# Substitutions in a minibinder against a hemerythrin-like protein

The starting design is a helical, 83-residue minibinder set against a hemerythrin-like domain-containing protein from Myxococcota. Every structure and binding effect described here is computed, not measured.

Target sequence: MDAIELLERHHRELEQQFSSLKKASSVSPEQFSTAADLLATHITIEEQHFYPAVRARRTEDILLESLEEHLSLKRVLADLLALETTDEKFGPKLHVLAEQLEHHHKEEEENLFPKVKKLLDDAGREELGQEMQGRMNELRRSEPRKLVLDQTDAAAPLP

Starting binder sequence: DFPFDDVDFAALSDEERREVLRRSFDYFDRRFAELPARLGASMFGSPEFEEYAAEWMRFFDRLVADPRSRRVAREFFREEFSQ

This is the structural model for those sequences.
Amino acid sequence: MDAIELLERHHRELEQQFSSLKKASSVSPEQFSTAADLLATHITIEEQHFYPAVRARRTEDILLESLEEHLSLKRVLADLLALETTDEKFGPKLHVLAEQLEHHHKEEEENLFPKVKKLLDDAGREELGQEMQGRMNELRRSEPRKLVLDQTDAAAPLP
Amino acid sequence: DFPFDDVDFAALSDEERREVLRRSFDYFDRRFAELPARLGASMFGSPEFEEYAAEWMRFFDRLVADPRSRRVAREFFREEFSQ
Repeated sequence: MDAIELLERHHRELEQQFSSLKKASSVSPEQFSTAADLLATHITIEEQHFYPAVRARRTEDILLESLEEHLSLKRVLADLLALETTDEKFGPKLHVLAEQLEHHHKEEEENLFPKVKKLLDDAGREELGQEMQGRMNELRRSEPRKLVLDQTDAAAPLP
Repeated sequence: DFPFDDVDFAALSDEERREVLRRSFDYFDRRFAELPARLGASMFGSPEFEEYAAEWMRFFDRLVADPRSRRVAREFFREEFSQ
């Protein structure tokens, strides 16, 4: 599968899952954990595979913005993971996460992906998509939402 | 190996930040060009790509974490798009 097609499928799946969570009269912890794992997986494959592969002079500014947005998404997700789904703060924070996510995905689809199609031909995007799918399969054997909890700090000073 | 592990972004002047950004562009362009055959199906799965990607993410995580450096980086990257 083409890397962009893969990410666009994730965008639609994430939108659907968070829309369902926002509309629920009570939030299922299991449904939230599933959506959180999908979001964590999506962020991980972008940071470990997609973004480094599409780094260029014409994309560096967009990638910087995308990584800032990822940090914000990770921080809100971490806050939600620390709350009971019945906590009165959960609903408002869930709405914040969903709004940030929709904005982030729209920016990628409008500004990043058209430039990536100019950088990588069909074969290159297919190869990248294969590696991203392989990473997704590895992450299914863990709770990737927990990996995000270690990524909310500012970058540590150099060792 | 990685020449930016010692950089403390918060302690830099804006001129120093711009120089680090320029050096990082040159470094990552070189590292990407040195990856095994770009036409091969194994490029993005190669250990060389994984090391390059990890270095790039380590650099950008530290850059993103410092608000002053983020602002300088946006200005620097905008100038690089002046075509």

Binder helix 3 forms the middle of the interface, laying F49, Y52, W56 and F60 along a mostly nonpolar strip that includes target P52, A53, L64 and L67. Helix 1 meets target R55, R57 and E60, while F44 of helix 2 sits between target A53 and L128. Helix 4 brings arginines to target E68. Residues belong to the binder unless marked as the target's, and the baseline is the best design so far.

## Helices 1 and 2 and their neighbors

F25 in helix 1 rests on target R57 and E60, while loop residue D66 has no lasting contact. What follows from F25->S with D66->N?

Computed binding drops sharply, and the model finds no reliable bound arrangement. Either substitution could be responsible, since even a residue away from the target may help hold the binder's shape.

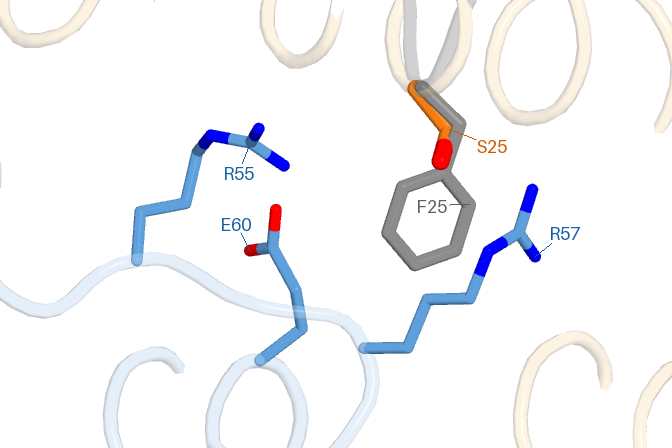
F25->S overlaid on the baseline pose near target R55, R57 and E60, with the old side chain gray, the new one orange and target residues blue. Only one of the repeated predictions is pictured each time, with dashes for its possible hydrogen bonds; the discussion ignores those that don't recur across predictions.

F44 touches target A53, E127, L128 and E131, Y52 hydrogen-bonds to target R55 and the target P52 backbone, and R62 has no steady partner. How do F44->Y, Y52->T and R62->F fare?

They are predicted to be strongly deleterious, leaving the binder's placement uncertain. Threonine probably cannot match tyrosine's reach, and a hydroxyl at 44 may be costly to bury, but the trial does not separate these effects.

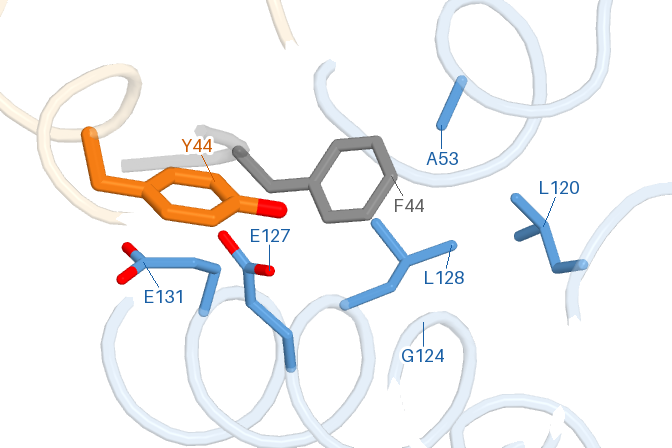
F44->Y overlaid on the baseline pose among target A53, E127 and L128.

Next, F25->W enlarges the ring beside target R57 and E60, L63->I alters a contact with target L64, and R74->K changes a salt-bridge partner of target E68. Does computed binding move?

It stays about level, and the baseline stands. W25 keeps the old contacts and adds a backbone hydrogen bond to target R55, while K74 pairs with target E65 and E68. Losses may cancel these gains: I63 and F60 ease away from target L64, and Y52 loses its bond to target R55.

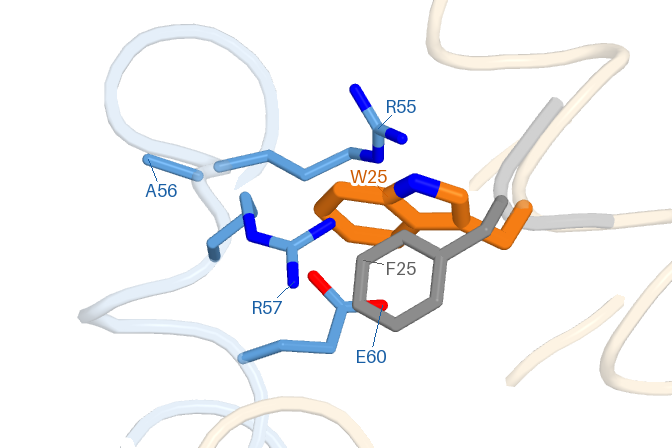
F25->W beside target R55, A56, R57 and E60.

## The central helix and the helix 2 patch

In helix 3, A53 lies against target P52 and F60 covers target L64 and L67. What happens with A53->R and F60->Y, plus F4->N in a loop off the interface?

By the model, this variant is far less likely to bind, and no dependable pose emerges. Arginine may crowd the target proline, or the tyrosine hydroxyl may suit the leucines poorly.

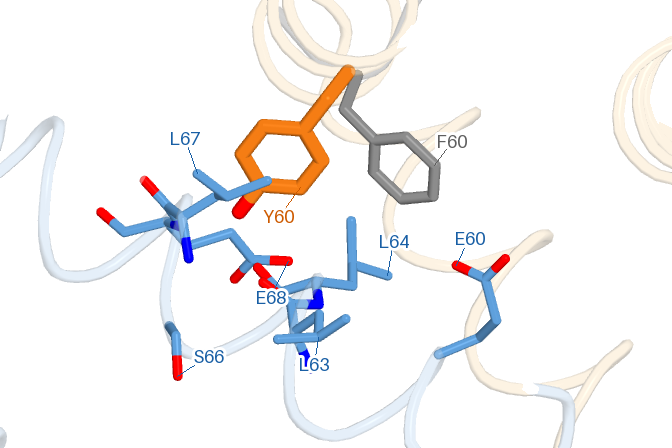
F60->Y overlaid on the baseline pose near target L63, L64 and L67.

M43 and F44 both make backbone hydrogen bonds to target E127, and the F44 ring nestles beside target L128. What is the effect of M43->L and F44->I, with D6->E at a noncontacting loop position?

Computed binding falls steeply, with no trustworthy complex to inspect. A shorter, branched isoleucine plausibly fails to fill the ring's place, though the other substitutions may contribute.

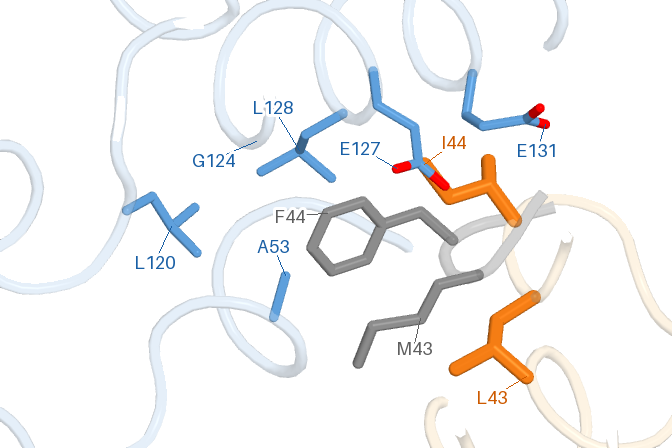
F44->I and M43->L overlaid on the baseline pose near target A53, E127 and L128.

M57 spans target E47 and L67, A41 grazes target E127, and D6 has no stable contact. What do M57->R, A41->N and D6->G do together?

The prediction is strongly deleterious, and the binder has no well-defined placement. Although arginine could pair with target E47, its charge may be unwelcome beside target L67.

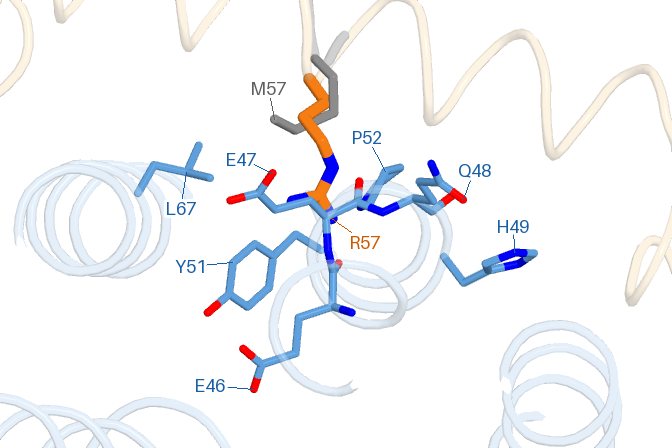
M57->R overlaid on the baseline pose near target E47, Y51 and L67.

F49 covers target P52 and A53, F60 covers target L64 and L67, and D61 lacks a steady partner. How does helix 3 respond to F49->H, F60->W and D61->F?

Computed binding goes far down. W60 reaches target E60 and F61 meets target E47, but H49 loses target P52, Y52 loses its bond to that proline's backbone, and L63 leaves target L64. The added bulk apparently cannot make up for a loosened center.

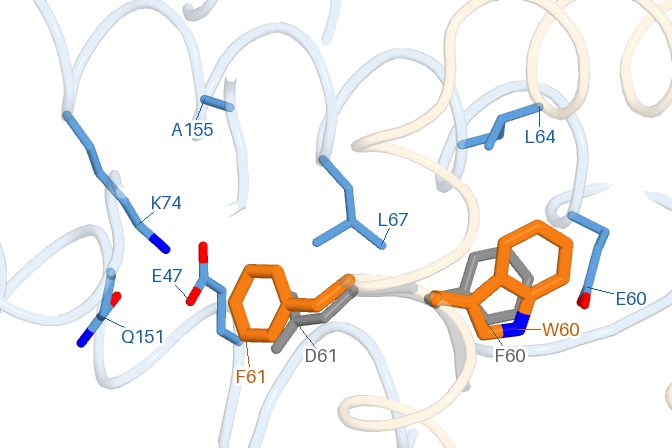
F60->W and D61->F with target E47, E60, L64 and L67.

## Around target E60 and the nonpolar strip

F77 in helix 4 lies on target E60, D61 and L64, and F25 on target R57 and E60. What comes of pairing F77->Y with F25->S?

The pair is predicted to be beneficial and becomes the baseline. S25 hydrogen-bonds to target E60 and makes a backbone hydrogen bond to target R55, while Y77 keeps the old ring's contacts. D26 gains a salt bridge to target R57, although Y52 loses its bond to target R55. Polar groups seem to suit this charged edge. Serine is evidently acceptable here, which casts suspicion on D66->N in the first trial.

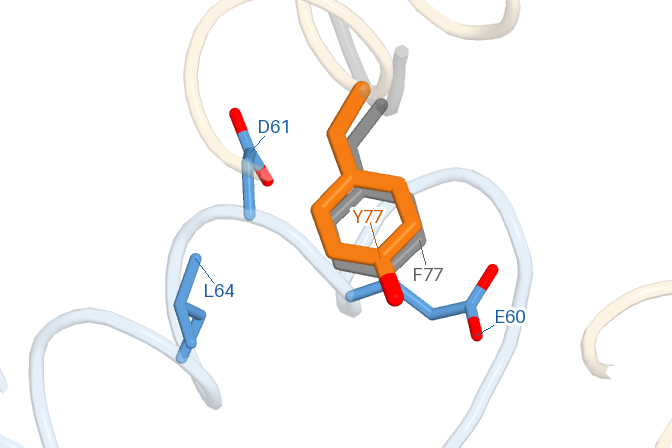
F77->Y against target E60, D61 and L64.

With Y77 on target E60, D61 and L64, and A53 against target P52, what results from Y77->L and A53->E?

The design is much less likely to bind, by the model, which cannot place it reliably. Both trials with a large, charged residue at 53 fare badly, suggesting tight space, though losing the ring at 77 may also matter.

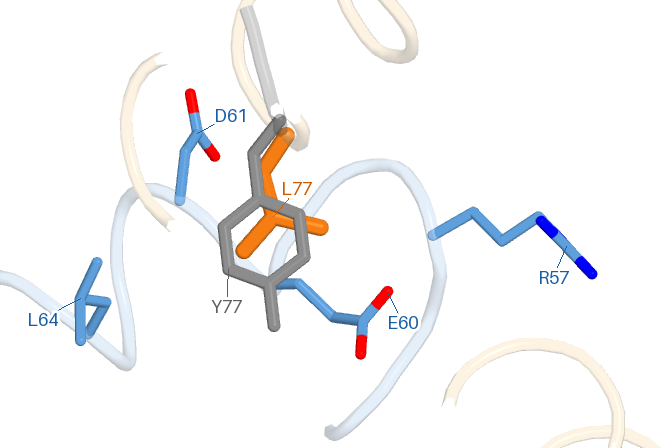
Y77->L overlaid on the baseline pose near target R57, E60, D61 and L64.

M57->L shortens the side chain touching target E47 and L67, while R68->E and R71->E reverse helix 4 charges that have no steady target partner. Where does this lead?

The set is predicted to be neutral and is not kept. L57 touches target E47 but not target L67, and the new glutamates stay off the interface. Position 57 seems to tolerate another nonpolar residue.

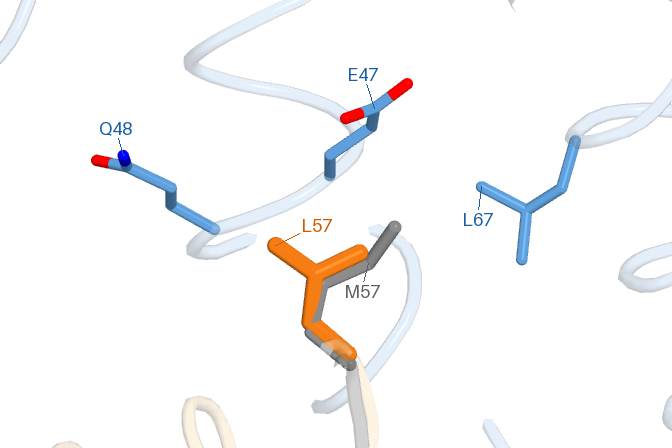
M57->L near target E47, Q48 and L67.

S25 hydrogen-bonds to target R55 and E60, and V64 in helix 3 touches target E68. What if S25->F restores the ring alongside V64->L?

Computed binding hardly changes, so the baseline stays. F25 lies across target R55, A56, R57 and E60, and L64 reaches target L67, but D26 and D29 lose salt bridges to target R57. Packing may simply be replacing polar interactions of similar worth.

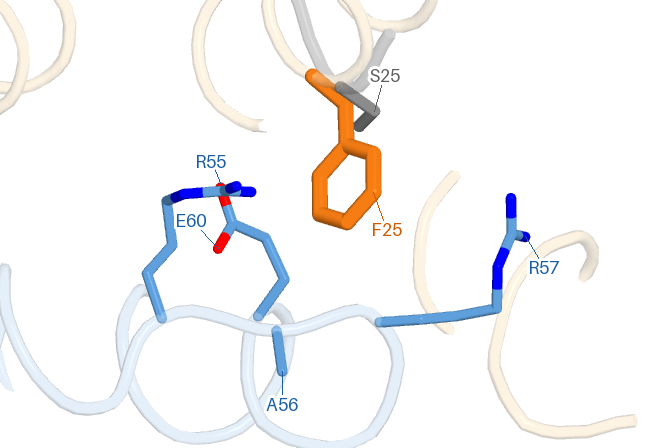
S25->F beside target R55, A56, R57 and E60.

## Around target A53, L64 and E68

F32 in helix 1 only brushes target P52 and A53, A41 grazes target E127, and F60 rests on target L64 and L67. How do F32->Y, A41->N and F60->M compare with the baseline?

Computed binding goes up, and all three are carried forward. Y32 hydrogen-bonds to the target A53 backbone, N41 settles against target E127, and M60 keeps both leucine contacts. The new hydrogen bond and methionine's flexibility are plausible contributors, but neither is tested alone. Acceptance of N41 also makes M57->R a likelier culprit in their earlier shared trial.

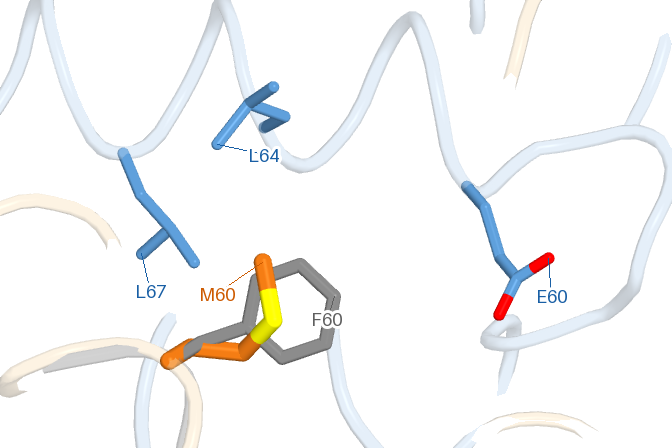
F60->M with target E60, L64 and L67.

V64 now touches target L67, E68 and L71, whereas P36 in helix 1 and D61 in helix 3 have no lasting contacts. What about P36->F, D61->G and V64->L?

By the model, this variant is more likely to bind, and it becomes the baseline. Binder L64 meets target L64, L67 and E68, G61 skims target A154, and N41 gains target G124. F36 stays off the target. Since V64->L also appears in a neutral trial, contacts alone do not explain the gain. Removing a helical proline, or an acid near target E47, may help.

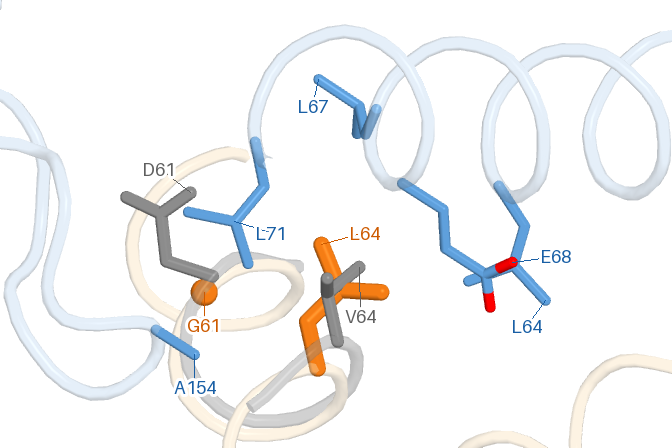
V64->L and D61->G with target L64, L67, E68, L71 and A154.

R70 in helix 4 now only skims target L64 and E68, and loop residue S46 has no steady contact. What do R70->M and S46->T bring?

The predicted effect is neutral, and neither is adopted. M70 leans on target L64 and E68, but binder L64 loses target L64 and Y52 loses its bond to the target P52 backbone, perhaps an even trade.

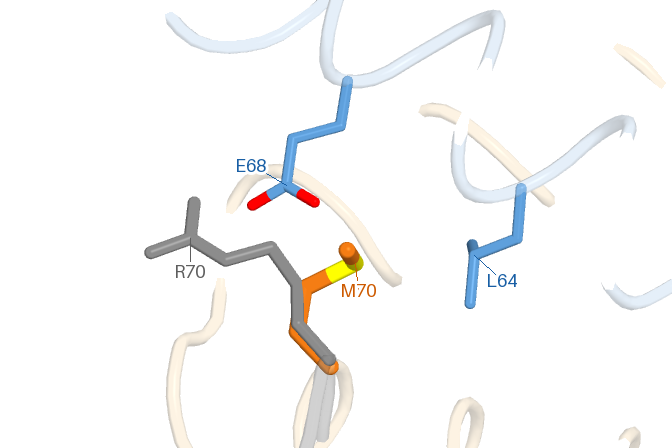
R70->M beside target L64 and E68.

Y32 bonds to the target A53 backbone, and R74 forms a salt bridge with target E68. What follows Y32->W and R74->S?

Computed binding holds steady, leaving the baseline in place. W32 preserves the hydrogen bond and touches target L120. S74 gives up the salt bridge, but R70 takes it over, which probably cushions the loss.

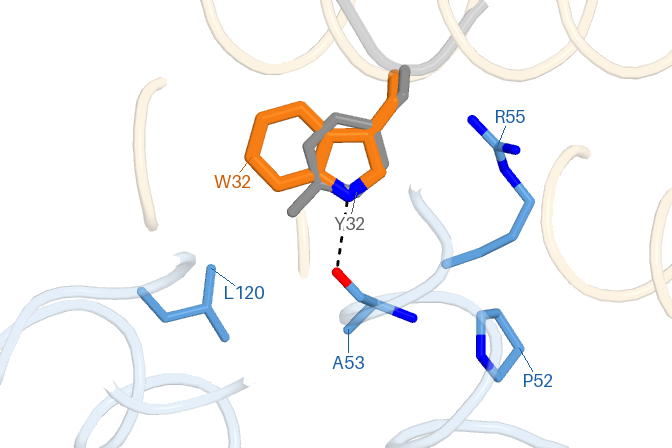
Y32->W near target P52, A53, R55 and L120.

## The whole interface

The best design carries F25->S, F32->Y, P36->F, A41->N, F60->M, D61->G, V64->L and F77->Y. It is predicted to be far more likely to bind than the start, with a confidently modelled interface.

Final binder sequence: DFPFDDVDFAALSDEERREVLRRSSDYFDRRYAELFARLGNSMFGSPEFEEYAAEWMRFMGRLLADPRSRRVAREFYREEFSQ

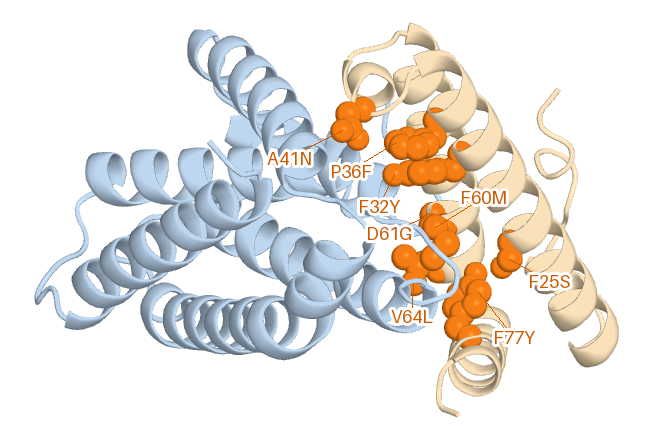
The final complex, with the target pale blue, the binder pale orange and side chains that differ from the start as orange spheres.

The predictions favor a largely nonpolar center: F49, Y52, a small A53 and the untested W56 around target P52, aliphatic residues at 57, 60 and 64 near target L67, and F44 beside target L128.

At the rim, they favor a ring that donates a hydrogen bond from position 32 to the target A53 backbone, tyrosine at 77, acids at 26 and 29 facing target R55 and R57, and a positive residue at 70 or 74 for target E68. Position 25 accepts serine or an aromatic ring.

They disfavor combinations that put charge at 53 or 57, replace the rings at 44, 49 or 52, or enlarge the ring at 60. Because every trial changes several residues, each of these preferences remains an inference.